User: How can a nanobody grip a site where hydrophobic side chains lie among charges of both signs? The target is 2-amino-4-hydroxy-6-hydroxymethyldihydropteridine diphosphokinase from Candidatus Aerophobetes.

Target sequence: MKDQSILRIFFLKMIDVYIALGTNRGSRLDNIRLALERLRKTVVVEKISSLYLTQPVDIKGGWFINCVIKARTDKDPLQLLNCLMQIEKRMGRIRGEREKRTIDLDLLFYGEKIIKKKTLTIPHPRLHQRRFVLVPLAEINSQLKHPVFEKTIADLLRELQDFHEVEKIEQPISN

Starting nanobody: DVQLQASGGGSVQAGGSLRLSCVASQNIRSMEMMGWYRQVPGSQRERVALILGFRNIYAGSVEGRFTISRDNAKNSIYLQMNNLKPEDSAVYYCRAFYRDLYWGQGTQVTVSS

Co-folded model of the target and the binder:
Amino acid sequence: MKDQSILRIFFLKMIDVYIALGTNRGSRLDNIRLALERLRKTVVVEKISSLYLTQPVDIKGGWFINCVIKARTDKDPLQLLNCLMQIEKRMGRIRGEREKRTIDLDLLFYGEKIIKKKTLTIPHPRLHQRRFVLVPLAEINSQLKHPVFEKTIADLLRELQDFHEVEKIEQPISN
Amino acid sequence: DVQLQASGGGSVQAGGSLRLSCVASQNIRSMEMMGWYRQVPGSQRERVALILGFRNIYAGSVEGRFTISRDNAKNSIYLQMNNLKPEDSAVYYCRAFYRDLYWGQGTQVTVSS
């Protein structure tokens, strides 16, 4: 028992993660600011992309404000996912099938790990198909390699067939 | 769906002012994001001003000179343009970000030296 605890302490390392933030309801800028405030209590935020005005994939949905962050964490993937889900719940609830969350937090990458489970897929299974993810992600690390496709974010963005509008609007809200 | 009609363009000498209006066919309270864009021939439309909830965002080239506002009772947004420059000459469009993309017809602004 003591030896296992000591080993975990001695080999604990911060892992680089990428998280997408999105909101299409209410005061969108304030939603991003509050989400970042809560994320800073859970992860070490290293880089924040600009904010982007993005066309919804669902034509009946509202337009989004999106950004991506690079952060570091000592949590394992499931612990981190649970923290993100808790932030989403505290900021607003899904009200029936037509209601959207106040904030969407998506785990894009967890180091170089590949996880393929129904409860957690890392890298995020659709990030390479989404302009509203790849554009802000390329802003903060265009040379990041996708561990499954073995391509950089820049390469994935160049190959992308998603033509939904993504328009940079301002630098991220920070300290 | 949503119909947008921009008006108030015209010709003015440099240093002058114009006020553009955009009237929506539906209640703009539900349209929390609306904006003004402009386009010169051969160029892409560029965003000039954006209402984003309770905040207004401006292109750097117009900040301090242009003011976007809304009047929910009249289903309208406005662009007050002061200290106009020849570089501000363009066709101006209003836009609503509500479920789908909605553009109004443009209104021409011409600023002479």
């Amino acid at each position: 028992m003591k030896d296992q605890s000591i080993l975990r302490i001695f080999f604990l390392k911060m892992i680089d993660v990428y998280i997408a933030l999105g909101t299409n309801r209410g005061s969108r800028l304030d939603n991003i600011r509050l989400a970042l405030e809560r994320l800073r209590k859970t992860v070490v935020v290293e880089k924040i992309s600009s904010l982007y005005l993005t066309q919804p994939v669902d034509i009946k949905g509202g337009w989004f404000i999106n950004c991506v962050i690079k952060a570091r964490t000592d949590k394992d993937p499931l612990q981190l996912l649970n923290c993100l889900m808790q932030i989403e719940k505290r900021m607003g609830r899904i009200r029936g099938e037509r209601e959207k969350r106040t904030i969407d937090l998506d785990l894009l990458f967890y180091g170089e790990k590949i996880i393929k489970k129904k409860t957690l897929t890392i890298p995020h299974p659709r990030l390479h198909q989404r302009r509203f993810v790849l554009v802000p992600l390329a802003e903060i690390n265009s040379q990041l390699k996708h561990p499954v496709f073995e391509k950089t974010i820049a390469d994935l963005l160049r190959e992308l067939q998603d033509f939904h509008e993504v328009e940079k609007i301002e630098q991220p809200i920070s300290n | 769906d949503v119909q947008l009609q921009a008006s108030g363009g015209g010709s003015v000498q440099a240093g002058g002012s114009l006020r553009l209006s955009c009237v929506a066919s539906q209640n703009i309270r539900s349209m929390e994001m609306m904006g003004w864009y402009r386009q010169v021939p051969g160029s892409q439309r560029e965003r000039v001003a954006l209402i984003l909830g309770f905040r207004n965002i401006y292109a750097g080239s117009v900040e301090g000179r242009f003011t976007i506002s809304r009047d929910n009772a009249k289903n309208s947004i406005y662009l007050q343009m002061n200290n106009l420059k020849p570089e501000d000459s363009a066709v101006y469009y209003c836009r609503a970000f509500y479920r789908d993309l909605y553009w109004g017809q443009g209104t021409q602004v011409t600023v002479s030296s």

Model: It has to cover the nonpolar surface while giving nearby charges suitable partners. With each chain numbered sequentially, not by an antibody scheme, the target offers hydrophobic L29, L53, W63, I65 and I169, basic R28 and R33, and acidic D30, E165, E167 and E170. All the structures and binding outcomes here are computed, not measured.

User: If we make E32M in the binder's CDR1, do we lose affinity?

Model: Yes, predicted affinity falls sharply. Binder E32 forms a salt bridge with target R28, and with methionine there the nanobody has no reliable placement. The position probably needs a polar end to face the arginine. We keep the starting design.

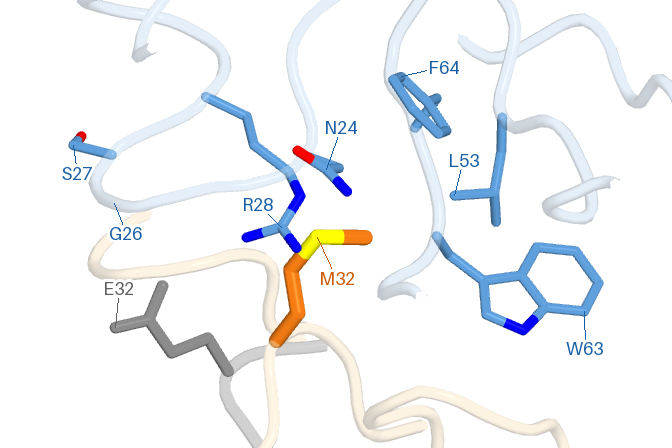
E32M laid onto the earlier pose, with the old side chain gray, the new one orange, and target residues including G26, S27 and R28 blue. These views use one predicted model apiece and draw its polar contacts as dashes; the text counts only contacts that most of the models share.

User: How would you classify R29S with L52I: enhancing, neutral or detrimental?

Model: Enhancing, by prediction. Binder position 29 in CDR1 makes no lasting contact as either residue. In CDR2, L52 rests against target L29 and I65, while I52 keeps only L29. Elsewhere, binder M33 gains target I65, and binder E32 settles against target R28 and hydrogen-bonds to its backbone. The interface may seat better, though neither replacement can be credited alone. Both carry forward.

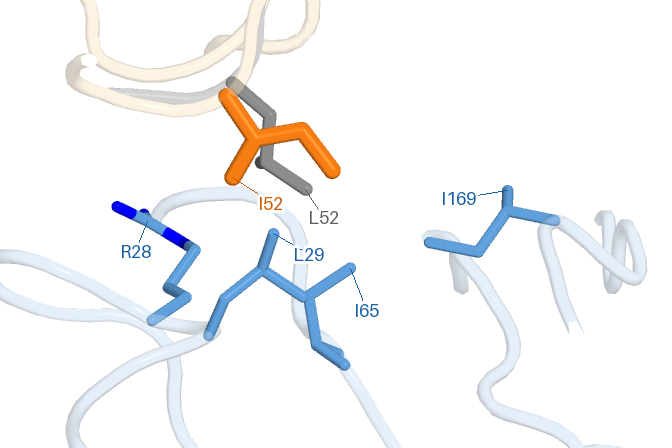
L52I with target R28, L29, I65 and I169.

User: Does E32M strengthen binding on this new background?

Model: No, modelled binding gets much weaker, again with no dependable pose. Here binder E32 lies against target R28 and hydrogen-bonds to its backbone. Methionine has the length for packing but is a poor hydrogen-bond acceptor, which may explain the loss. E32 stays.

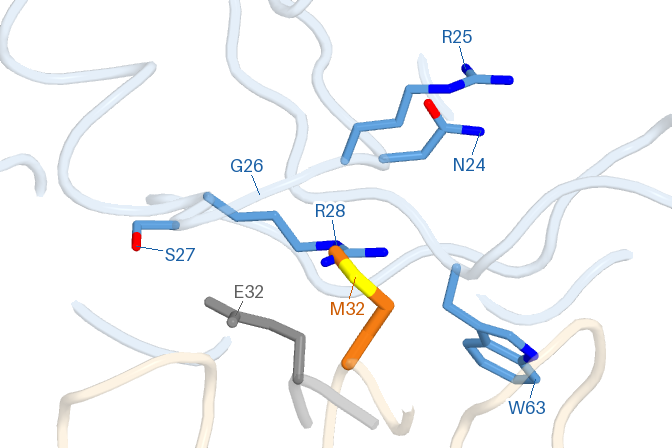
E32M laid onto the earlier pose, near target G26, S27, R28 and W63.

User: Would dropping M33L from the panel mean missing a better binder?

Model: No, drop it; predicted binding declines. M33 in CDR1 nestles among target R28, L53, W63 and I65, whereas leucine touches only I169. Binder R47 also loses its packing with target I169, binder R55 its salt bridge to target D30, and binder R99 its backbone hydrogen bond to target W63. Leucine is hydrophobic too, so its shape probably shifts the binder.

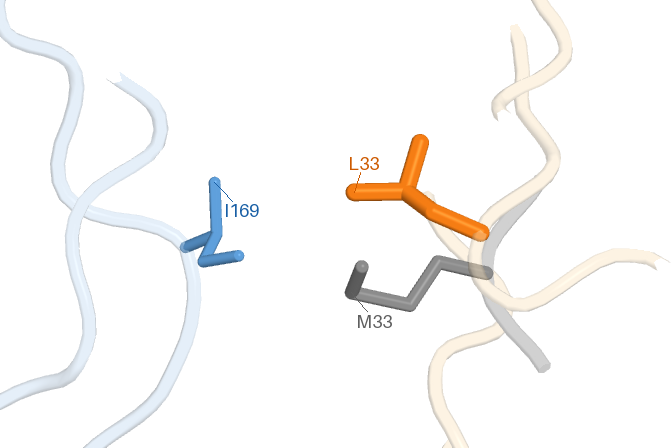
M33L beside target I169, with the old binder laid onto the new pose.

User: Would the F97I variant outcompete the best design so far?

Model: No, it is expected to lose. Both side chains at this CDR3 position contact target L53 and W63, and binder E32 even gains contact with target S27, so the contacts alone don't explain it. Isoleucine, branched close to the backbone, may fit this patch less well. F97 stays.

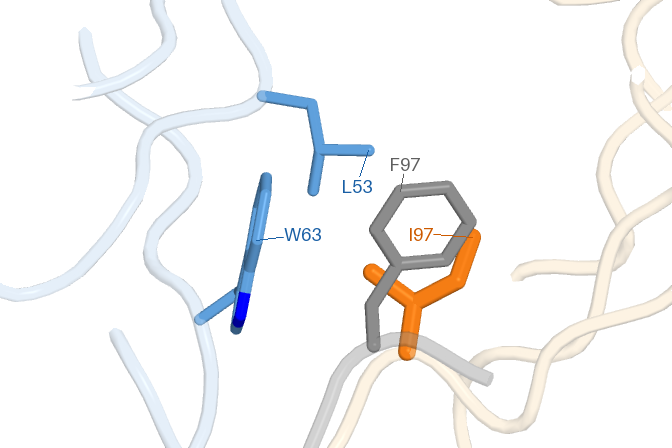
F97I with target L53 and W63.

User: Is F54D together with F97I an upgrade?

Model: No, a predicted downgrade, and neither is kept. Binder position 54 in CDR2 has no stable contact before or after, and I97 still meets target L53 and W63. Binder R55 switches from target D30 to E170, and binder R99 loses its backbone hydrogen bond, while binder E32 and I52 gain target S27 and I169 respectively. F97I is unfavorable alone, so the part F54D plays is unclear.

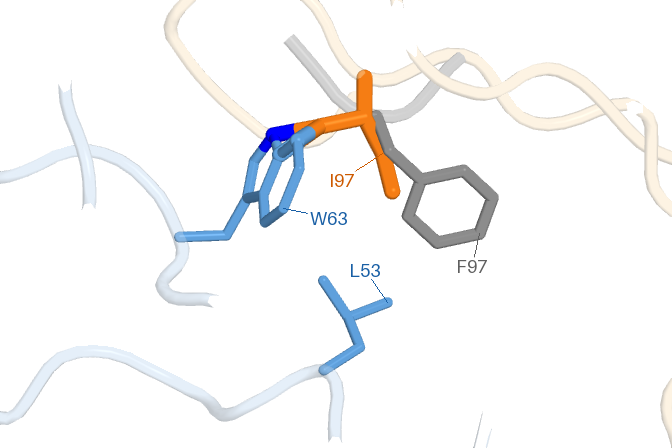
F97I beside target L53 and W63, with the old binder laid onto the new pose.

User: If we make R55E and F97Q, do we lose affinity?

Model: Yes, computed affinity falls steeply, and no convincing pose emerges. R55 in CDR2 leans on target L29 and pairs with D30, although it sits near the target's positive R33. Glutamate could suit R33 but repel D30, while glutamine at binder position 97 would put a polar amide against target L53 and W63. Either could be responsible, and both are discarded.

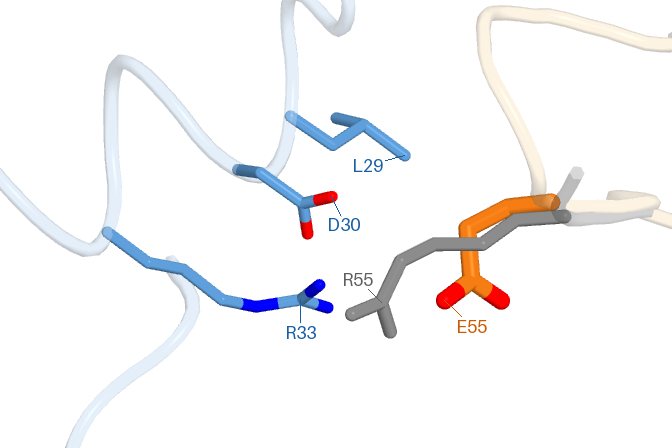
R55E laid onto the earlier pose, with target L29, D30 and R33.

User: Is the effect of L101S enhancing, neutral or detrimental?

Model: Enhancing, in the predictions. In the best design so far, L101 in CDR3 has no persistent contact, whereas serine sits against target W63. Binder R55 trades target D30 for E170, and binder R99 loses its backbone hydrogen bond to target W63. A smaller residue may let this part of the loop approach the tryptophan. S101 carries forward.

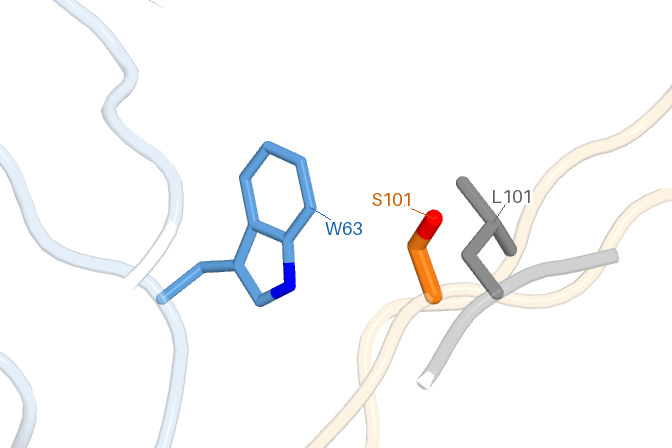
L101S with target W63.

User: Do R55M and R99L together strengthen binding?

Model: No, predicted binding gets weaker. Binder M55 still touches target L29 and avoids the like charge of R33, but gives up the salt bridge to E170. In CDR3, R99 grazes target P56, G61, G62 and W63, while leucine brushes only the glycines. Binder R95 gains a salt bridge to target E167. The lost charge pairing at position 55 may matter, but the two effects can't be separated. Both arginines stay.

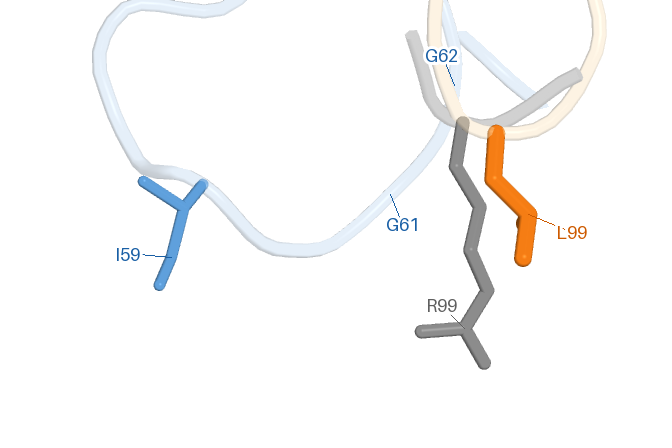
R99L with target I59, G61 and G62.

User: Would dropping M33I mean missing a better binder?

Model: Yes, keep it; it is predicted to bind better. Binder I33 holds target R28 and L53 while letting go of W63 and I65. Binder R55 returns from target E170 to D30, and binder R99 regains its backbone hydrogen bond to target W63, although binder E32 loses its packing and backbone hydrogen bond with target R28. Since leucine fares worse here, the position of the branch seems to matter more than the breadth of contact. This becomes the best design so far.

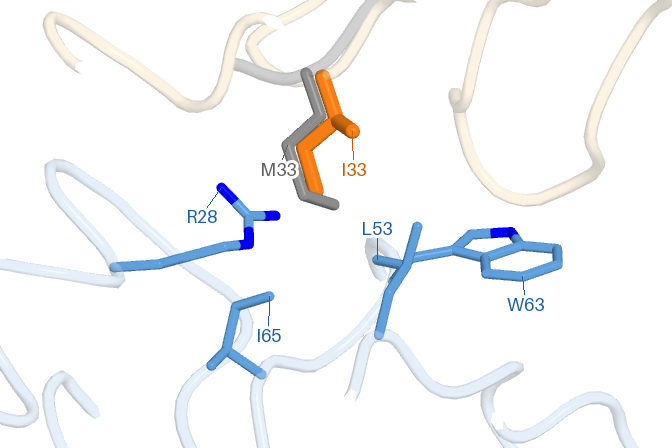
M33I with target R28, L53, W63 and I65.

User: Would R95G outcompete that design for the target?

Model: No, it is expected to lose badly. R95 in CDR3 forms a salt bridge with target E165, and the glycine variant finds no trustworthy pose. Removing the side chain eliminates that pairing, which plausibly anchors the loop. R95 stays.

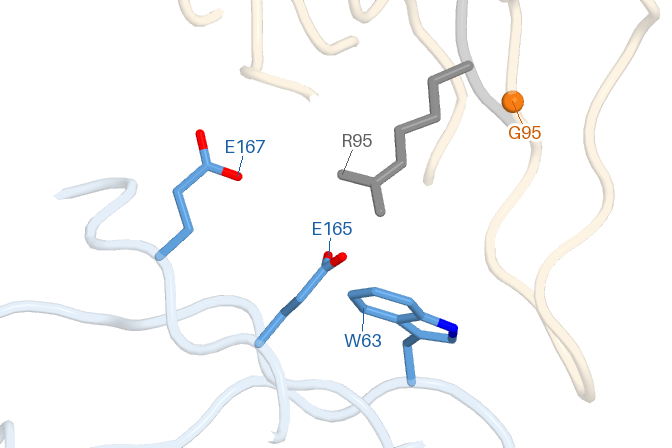
R95G with target W63, E165 and E167.

User: Is F54L an upgrade?

Model: No, more of a sidegrade in predicted binding. Binder F54 only skims target S27, and leucine makes no lasting contact. The ring apparently contributes little to the interface. The best design so far keeps F54.

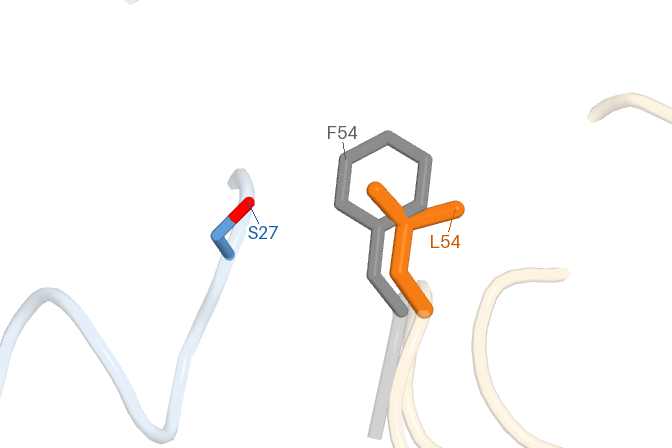
F54L with target S27.

User: If we make S30T and F97L, do we lose affinity?

Model: No, modelled affinity is about the same. Binder position 30 in CDR1 has no regular partner either way, and L97 keeps contact with target L53 and W63. Binder R95 gains a salt bridge to target E167, while framework R47 stops packing against that glutamate. An aromatic ring seems dispensable at position 97, at least alongside T30. Neither replacement is adopted.

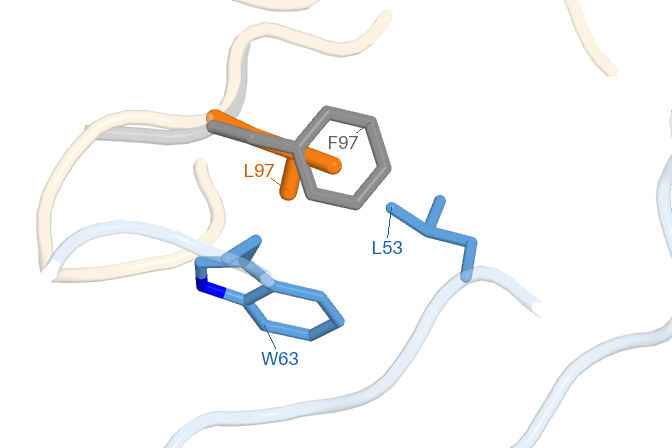
F97L with target L53 and W63.

User: How would you classify E32Q?

Model: Neutral, as computed. Binder E32 now has a salt bridge to target R28 and a hydrogen bond to the backbone of G26, while glutamine touches both only lightly. Those thinner contacts don't explain the tie. Set beside methionine, however, it suggests that polarity matters more than a full negative charge. E32 stays.

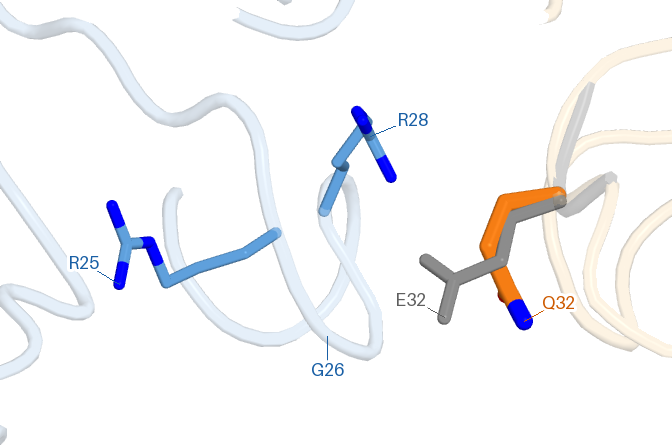
E32Q with target R25, G26 and R28.

User: Does R95S strengthen binding?

Model: No, predicted binding gets far weaker, with no credible placement. Serine is polar but has neither the reach nor the charge to replace the salt bridge from binder R95 to target E165. Its resemblance to the glycine outcome points to the missing arginine more than to glycine's flexibility. R95 stays.

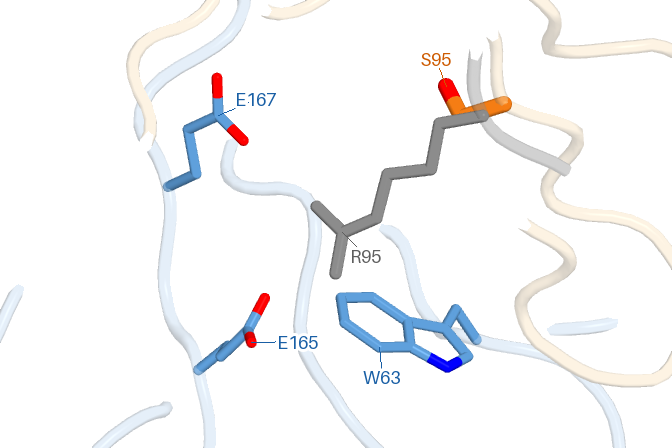
R95S with target W63, E165 and E167.

User: Which design is best overall?

Model: The one carrying R29S, M33I, L52I and L101S. It is predicted to bind far better than the start, with a confidently modelled interface.

Final sequence: DVQLQASGGGSVQAGGSLRLSCVASQNISSMEIMGWYRQVPGSQRERVALIIGFRNIYAGSVEGRFTISRDNAKNSIYLQMNNLKPEDSAVYYCRAFYRDSYWGQGTQVTVSS

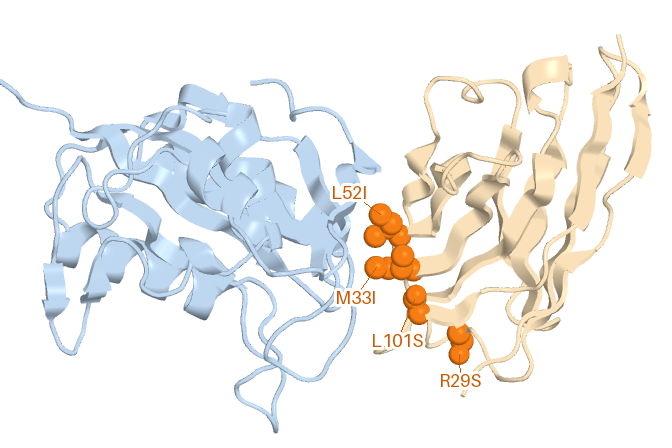
The final complex, with the target pale blue, the binder pale orange, and side chains that differ from the start as orange spheres.

User: What does this target want from a binder?

Model: The predictions favor well-shaped hydrophobic contacts surrounded by polar partners. On the binder, that means isoleucine at 33 against target R28 and L53, phenylalanine or possibly leucine at 97 against target L53 and W63, and a small serine at 101 beside target W63. Binder I52, favored together with S29, covers target R28 and L29.

Around these, the predictions favor arginine at 95 for target E165, and glutamate or glutamine at 32 near target G26 and R28. Binder R55 pairs with target D30 and the backbone of binder R99 bonds to target W63, though neither is replaced alone. Framework Y37 and R47 engage target E167, and binder I57 meets target L29 and I169, but these positions are untested.

They disfavor glycine or serine at 95, methionine at 32, leucine at 33 and isoleucine at 97. Avoid treating leucine and isoleucine as interchangeable, because the preferred shape appears to depend on the patch each one faces.